Client: My target is an excinuclease ATPase subunit from Gammaproteobacteria, possibly just one domain. What is the site like?

Consultant: It combines strand residues with neighbouring loops. The structures and binding effects here are all model predictions, untested by any assay.

Client: The target is: MKRILTTTLLILLLASPLAQARDTRLELSLQELVDSPQAKEVGIDGSVKFYLAGQSHPAVASRMSEDMANRKTNAANKSDEEACRWVTLGILKAFQDKAKAQGANAVIDMYSYYRQKEFKSPTSYECYAGTFVAGVALKGTYARIGK

My starting minibinder, 94 residues long, is: QEMSEDAFFFFMALAVEAQERGERVSPEELLERAFEQAEQGRIEAVLSPAAQRMQEKFISIFDEIDRNQSGRLSRREMRRMLPRIERMLRELQQ

Computed backbone of the complex, before any changes:
């Protein structure tokens, strides 16, 4: 009786729509994200400029503190790219708010730092997406830059 | 043997569902099932409504256990944390 129930449960689980555990790496354009309608929707308004490490920017008048944000979001009902974009927008909004609070107009030298691993690109950030969760970690330095 | 974040979510979803049904299934049995199914690539992609409501808490719990930020949890780490996970689940159902 117990063996029959166990076998039946295993058979039913095998018949269900299943997915593999995964941890897919995406490399995505930061500038495309900042320029997107979704950025405007979450309140990224251009008052703070975002620059990746190796990306050109105006001259730095003053450097302030480095910051880091590590965020994850629900990916279960989203494409990998969609989940990655939303979690990154949350980080950018938080960086914008903190920059404004300390008189910065830019976040410079940004790079990915997910699971304590550096990824530096002058165009892209790194995101890891699974079936249920997507995650991004970014470091950046608050600064005042010239026009 | 290590558990990925996807497999951890699957384990937590199984635990929430068992608790909602009033099932008296040992956490160790649920953990072993989750390890087995994750290794076989047999993770259910659609969460129950109860599990969907708790996804942010699953993220928080995973990050608390994964102190070295490896993205993976050992079987030993999970066993050590089972009583704490059980308490959190009971509190969330209350």
């Amino acid at each position: 009786m117990k063996r029959i129930l166990t076998t039946t449960l295993l058979i039913l689980l095998l018949a269900s729509p299943l997915a593999q555990a995964r941890d897919t790496r995406l490399e995505l354009s930061l500038q495309e994200l900042v320029d997107s309608p979704q950025a405007k929707e979450v309140g990224i308004d251009g008052s703070v400029k975002f620059y990746l490490a190796g990306q050109s920017h105006p001259a730095v008048a003053s450097r302030m503190s480095e910051d880091m944000a590590n965020r994850k979001t629900n990916a279960a009902n989203k494409s990998d790219e969609e989940a990655c974009r939303w979690v990154t927008l949350g980080i950018l909004k938080a960086f914008q708010d903190k920059a404004k609070a300390q008189g910065a107009n830019a976040v410079i030298d940004m790079y990915s730092y997910y699971r304590q691993k550096e990824f530096k690109s002058p165009t892209s950030y790194e995101c890891y997406a699974g079936t249920f969760v997507a995650g991004v970690a970014l470091k950046g330095t608050y600064a005042r830059i010239g026009k | 043997q290590e558990m990925s974040e996807d497999a951890f979510f699957f384990f937590m979803a199984l635990a929430v569902e068992a608790q909602e049904r009033g099932e008296r299934v040992s956490p160790e049995e649920l953990l072993e099932r989750a390890f087995e199914q994750a290794e076989q690539g047999r993770i259910e992609a659609v969460l129950s409504p109860a599990a969907q409501r708790m996804q942010e808490k699953f993220i928080s719990i995973f990050d608390e256990i994964d102190r070295n930020q490896s993205g993976r949890l050992s079987r030993r780490e999970m066993r050590r944390m089972l009583p704490r996970i059980e308490r959190m689940l009971r509190e969330l159902q209350q």

I'm deciding whether to order binder mutation p.Phe9Val. Does it bind better or worse?

Consultant: Phe9, in the first helix, rests against target Phe132 and Val133. Worse; predicted binding drops. No reliable pose emerges, and valine is probably too short to cover that hydrophobic patch.

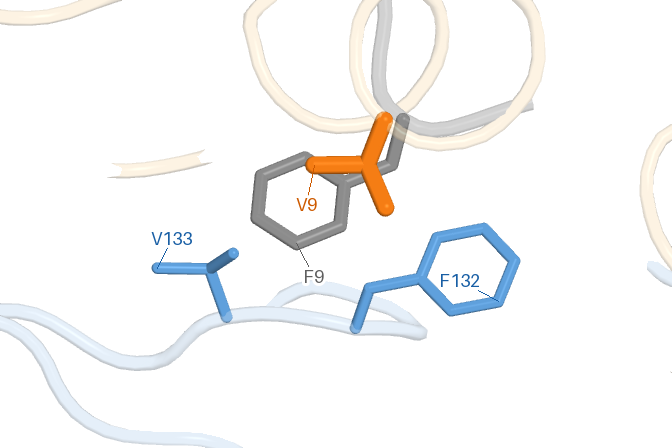
The p.Phe9Val variant overlaid on the earlier pose by target Phe132 and Val133, with the old side chain gray, the new orange and target residues blue. These views use one predicted model apiece and draw its polar contacts as dashes; only those that persist from model to model count as bonds in the text.

Client: Would dropping p.Glu5Ala mean missing a better binder?

Consultant: Glu5, on the same helix, forms salt bridges with target Lys72 and Arg115 and touches Val133. No, drop it; predicted binding declines. The pose is uncertain, plausibly because alanine cannot pair with those positive charges.

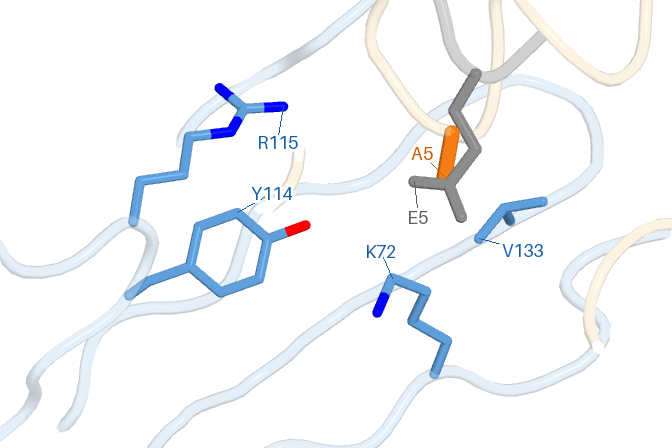
Mutation p.Glu5Ala near target Lys72 and Arg115.

Client: Is p.Glu5Ala with p.Asp6Asn and p.Glu56Pro better, worse or the same?

Consultant: Beside Glu5, Asp6 hydrogen-bonds to target Arg22, Thr131 and Phe132; Glu56, in the third helix, has no steady contact. Worse, as modelled, without a dependable pose. Losing Glu5 could suffice, though proline may also disturb the helix.

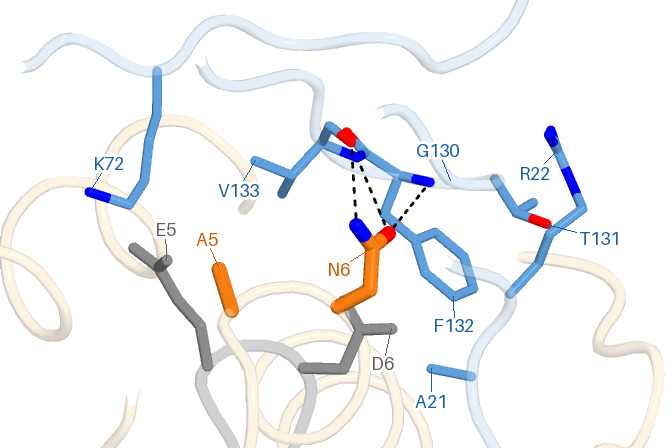
Mutations p.Asp6Asn and p.Glu5Ala near target Arg22, Lys72 and Thr131.

Client: Should I order p.Ile59Trp?

Consultant: Ile59, in the third helix, lies against target Lys72 and Thr73. Predicted binding drops. No pose is trustworthy; tryptophan may be too bulky against this strand.

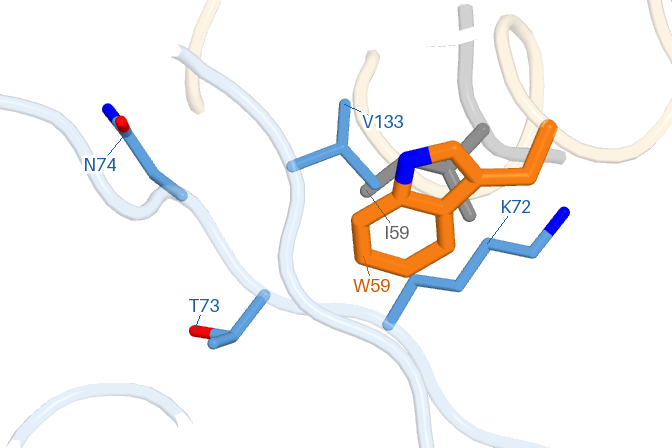
Mutation p.Ile59Trp beside target Lys72 and Thr73.

Client: Would I miss anything by dropping p.Asp6Tyr with p.Gly41Asn?

Consultant: Asp6 makes those hydrogen bonds, while loop residue Gly41 grazes target Leu18 to Gln20. No; predicted binding falls steeply, with no settled pose. Tyrosine may crowd the target's loops, or the binder's loop may need glycine's flexibility.

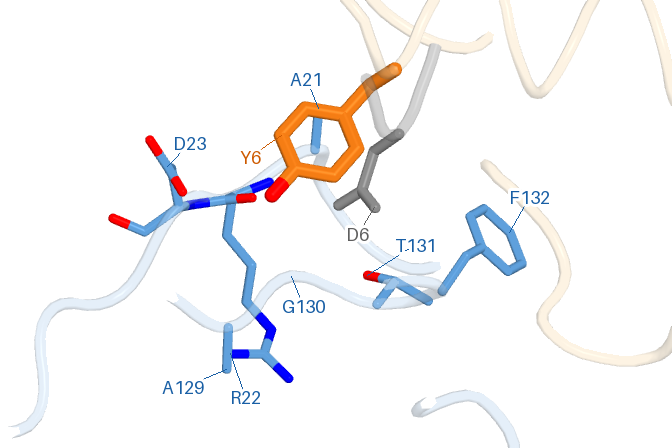
The p.Asp6Tyr variant overlaid on the earlier pose near target Arg22, Thr131 and Phe132.

Client: How does p.Ala7Leu with p.Gln55Ile and p.Gly71Asn compare?

Consultant: Ala7, in the first helix, has no steady contact; Gln55, in the third, hydrogen-bonds to target Asn74; loop residue Gly71 brushes target Arg115. Better, by prediction, making this the incumbent, the best design so far.

The pose shifts. Leu7 meets target Ala21, Ile55 meets Asn74 and Phe132, and Asn71 hydrogen-bonds to target Asn70 and Lys72 while touching Tyr114. Binder Glu5 gains a hydrogen bond to Tyr114, though Ile43 loses its backbone bond to target Ala19. Added hydrophobic burial and polar pairing probably help, but no single mutation can take the credit.

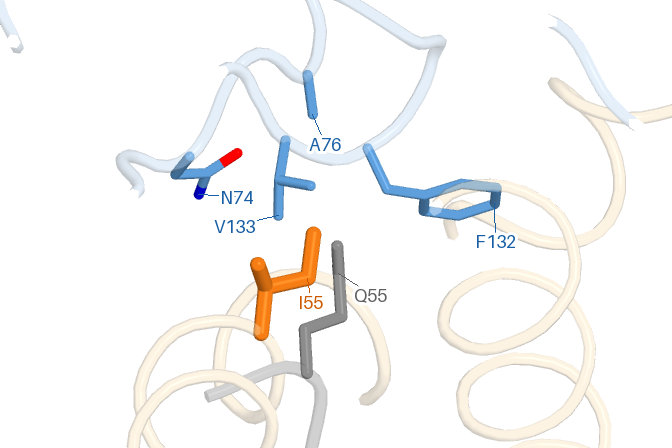
Mutation p.Gln55Ile near target Asn74 and Phe132.

Client: Is p.Glu39Leu with p.Ile59Glu worth ordering over that incumbent?

Consultant: Glu39, in the second helix, skims target Ser16 and Leu18; Ile59 now contacts Lys72, Thr73 and Val133. No, predicted binding is far worse, and the pose is unresolved. Burying a charge against Val133 is a plausible cost, though both mutations could contribute.

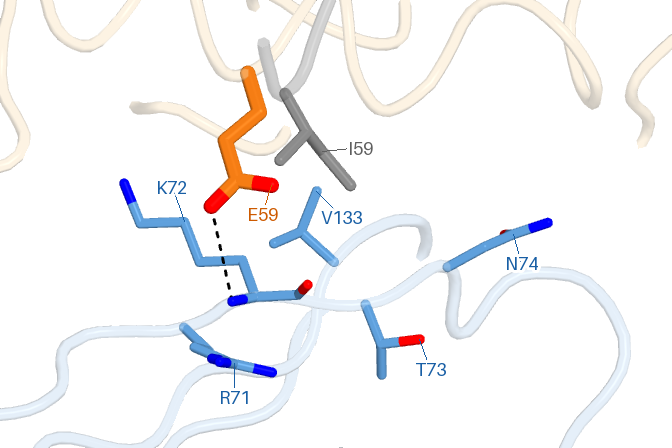
Mutation p.Ile59Glu near target Lys72, Thr73 and Val133.

Client: I'm tempted to drop p.Asp6Asn alone. Would I miss a better binder?

Consultant: In the incumbent, Asp6 hydrogen-bonds to target Thr131 and Phe132 and touches Ala21 and Gly130. Yes, keep it; it is predicted to bind better and becomes the incumbent. In a shifted pose, Asn6 stays against Ala21 and bonds to target Asp23 and the Arg22 backbone. A neutral amide likely suits acidic Asp23 better than another carboxylate does. Its earlier appearance, with Glu5 removed and a proline added, revealed no such benefit.

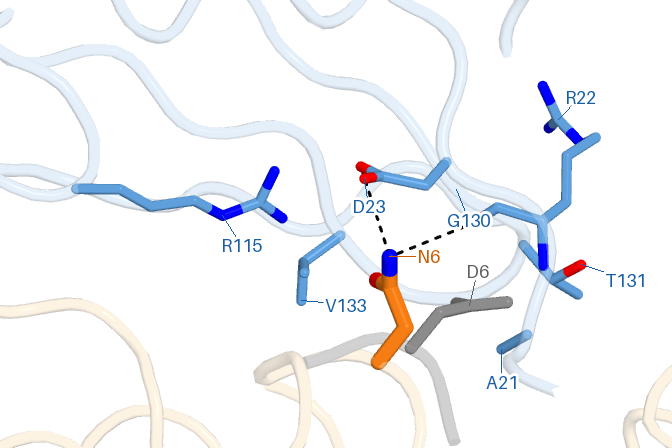
Mutation p.Asp6Asn near target Ala21, Arg22 and Asp23.

Client: Is p.Ser4Val with p.Ala38Val and p.Gln69Ser better, worse or the same?

Consultant: Ser4, just before the first helix, grazes target Arg115; Ala38, in the second, grazes Ala19 and Gln20; loop residue Gln69 lies against Met68 and Asn70. Much worse, computationally, with no credible pose. Serine may be too short to replace Gln69, but the valines could also matter.

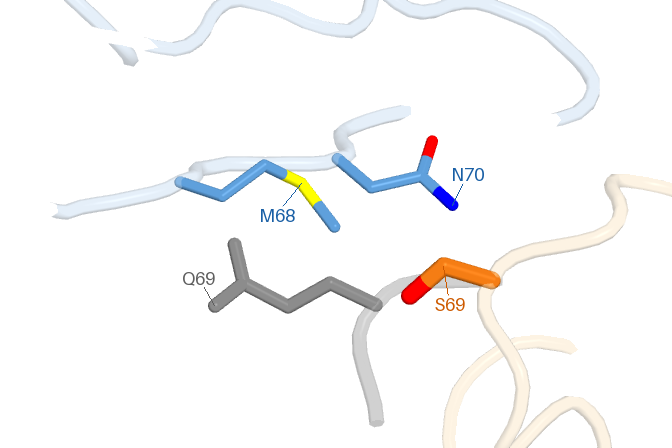
Mutation p.Gln69Ser by target Met68 and Asn70.

Client: Should I order p.Glu39Asn with p.Gln69Met and p.Asn71Tyr?

Consultant: Glu39 only brushes target Ala19, Gln69 has those same partners, and Asn71 bonds to target Asn70 and Lys72. Predicted binding drops sharply, leaving the pose in doubt. Losing the binder loop's two amides is one possible cause.

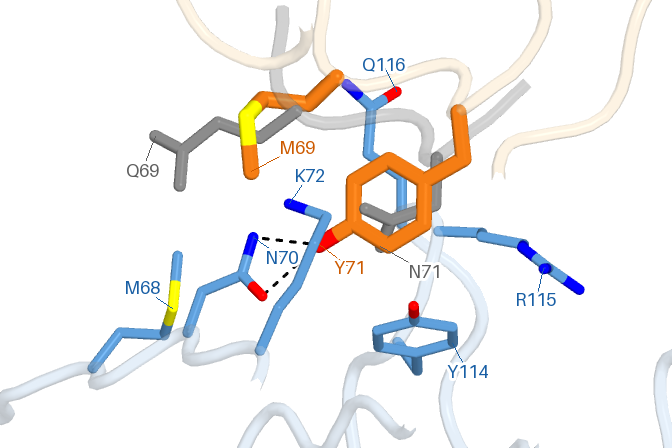
Mutations p.Asn71Tyr and p.Gln69Met near target Met68, Asn70 and Lys72.

Client: Would dropping p.Glu44Ser lose me anything?

Consultant: Loop residue Glu44 makes only glancing contact with target Thr131. No, drop it; predicted binding declines. Serine touches Thr131 just as lightly, so the contacts don't explain this.

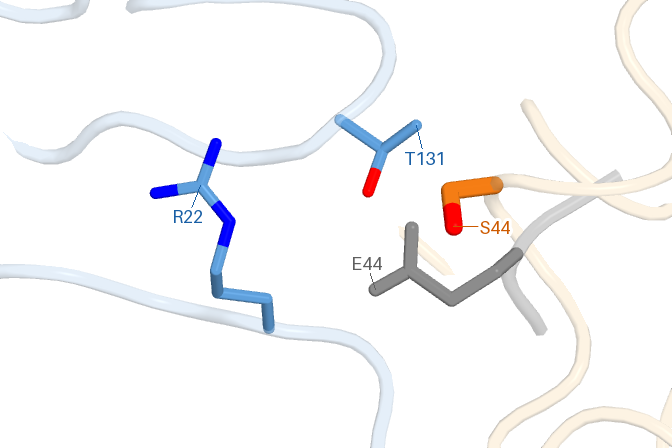
Mutation p.Glu44Ser near target Arg22 and Thr131.

Client: Where does p.Met54Asn with p.Arg72Leu stand?

Consultant: Met54, in the third helix, has no steady contact, and binder loop residue Arg72 skims target Arg115. Better, as modelled; this becomes the incumbent.

Leu72 settles against Arg115, while Asn54 still has no steady partner. The pose shifts, bringing binder Ala51 and Ile55 against target Phe132, although Asn6 loses its bond to Arg22. Replacing a positive charge near Arg115 with a nonpolar group plausibly helps, but neither mutation appears alone.

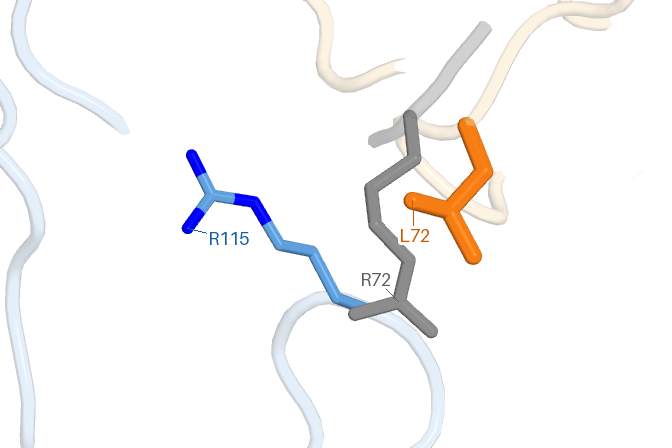
Mutation p.Arg72Leu beside target Arg115.

Client: Should I order p.Ile59Arg with p.Asn71His and p.Leu72Ile?

Consultant: Ile59 covers target Lys72, Thr73 and Val133, Asn71 holds its hydrogen bonds, and Leu72 leans on Arg115. Predicted binding is far worse, with no convincing pose. Arginine may repel target Lys72, and histidine may not reproduce the amide's bonds.

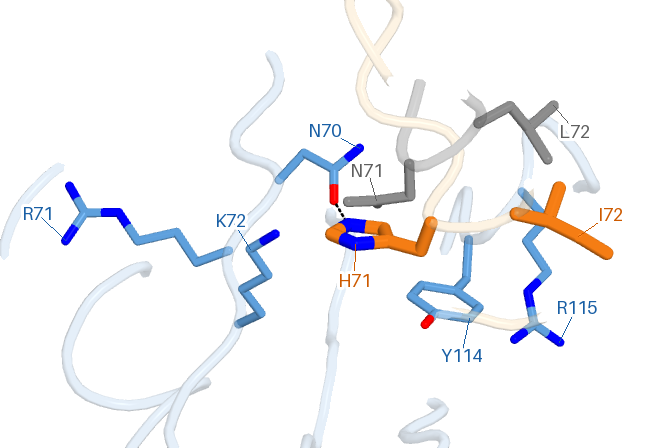
Mutations p.Asn71His and p.Leu72Ile near target Asn70, Lys72 and Arg115.

Client: Would I miss a better binder without p.Ser4Asp, p.Ala45Asn and p.Asn71Val together?

Consultant: Ser4 grazes target Arg115, loop residue Ala45 touches Thr131 and Phe132, and Asn71 bonds to target Asn70 and Lys72. No; predicted binding declines steeply. The pose shifts, Asp4 sits near the like-charged target Asp23, and Asn45 has no steady contact. Val71 touches Tyr114 and Arg115 but lacks the hydrogen bonds. These costs apparently outweigh a salt bridge gained between binder Asp63 and target Lys72.

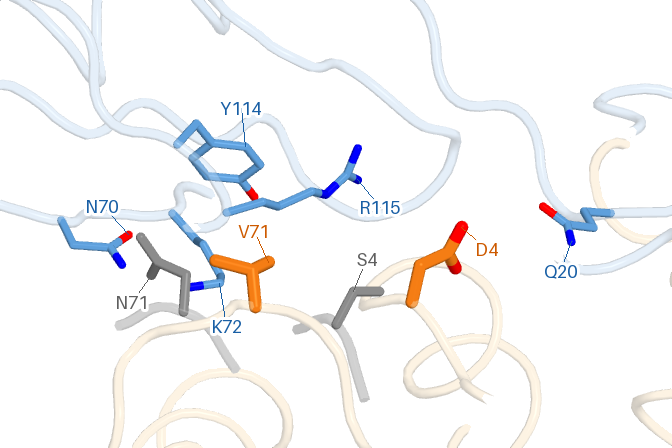
Mutations p.Asn71Val and p.Ser4Asp near target Asn70, Lys72 and Arg115.

Client: Is p.Asn6Tyr with p.Gln69Arg and p.Ser70Gln better, worse or the same?

Consultant: Asn6 touches target Ala21; in the binder's loop, Gln69 touches target Asn70 and Ser70 touches Gln116. Far worse, by prediction. Tyr6 reaches target Asp23 and bonds to the Gly130 backbone, Arg69 adds Met68, and Gln70 keeps Gln116. These contacts don't explain the loss.

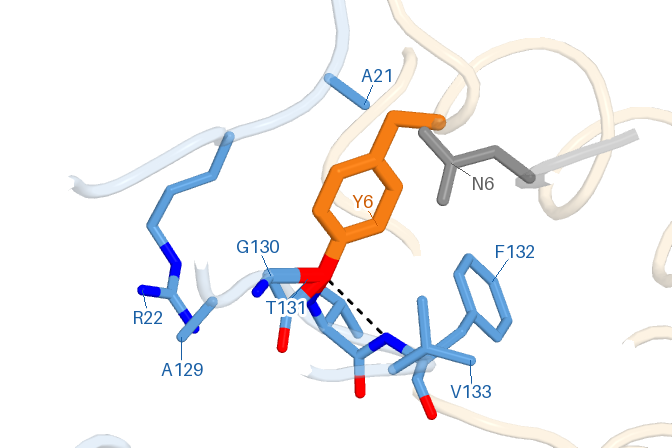
Mutation p.Asn6Tyr near target Ala21 and Gly130.

Client: Which design is best overall?

Consultant: The one carrying p.Asp6Asn, p.Ala7Leu, p.Met54Asn, p.Gln55Ile, p.Gly71Asn and p.Arg72Leu. It is predicted to bind far better than the start, with a confidently modelled interface. Its sequence is: QEMSENLFFFFMALAVEAQERGERVSPEELLERAFEQAEQGRIEAVLSPAAQRNIEKFISIFDEIDRNQSNLLSRREMRRMLPRIERMLRELQQ

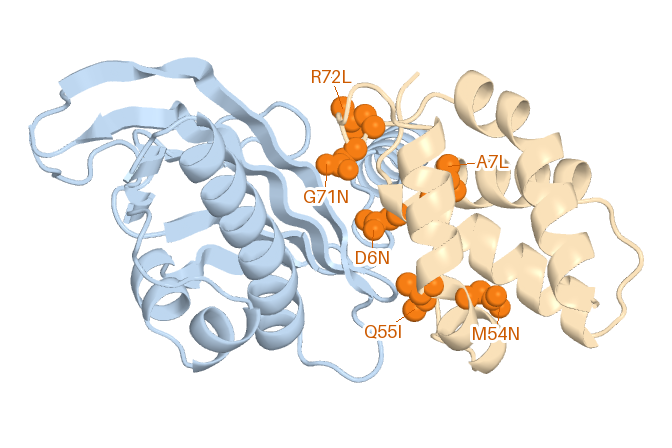
The final complex, with target pale blue, binder pale orange and mutated side chains as orange spheres.

Client: So what does this target want?

Consultant: The predictions favor hydrophobic cover over target Phe132 and Val133: aromatic Phe9, aliphatic Ile55 and Ile59, and support from Ala13, Ala45, Leu47 and Ala51. They favor acidic Glu5 pairing with target Arg115 and Tyr114, and a small neutral amide at binder position 6. In the binder's later loop, they favor Asn71 bonding to target Asn70 and Lys72, with nonpolar Leu72 against Arg115, though that evidence comes from combined mutations.

They argue against shrinking Phe9, removing Glu5, putting tryptophan at 59 or serine at 44. Less certainly, because other mutations came along, avoid charge at 59, tyrosine at 6, extra acid near target Asp23, and replacing Gln69 or Asn71.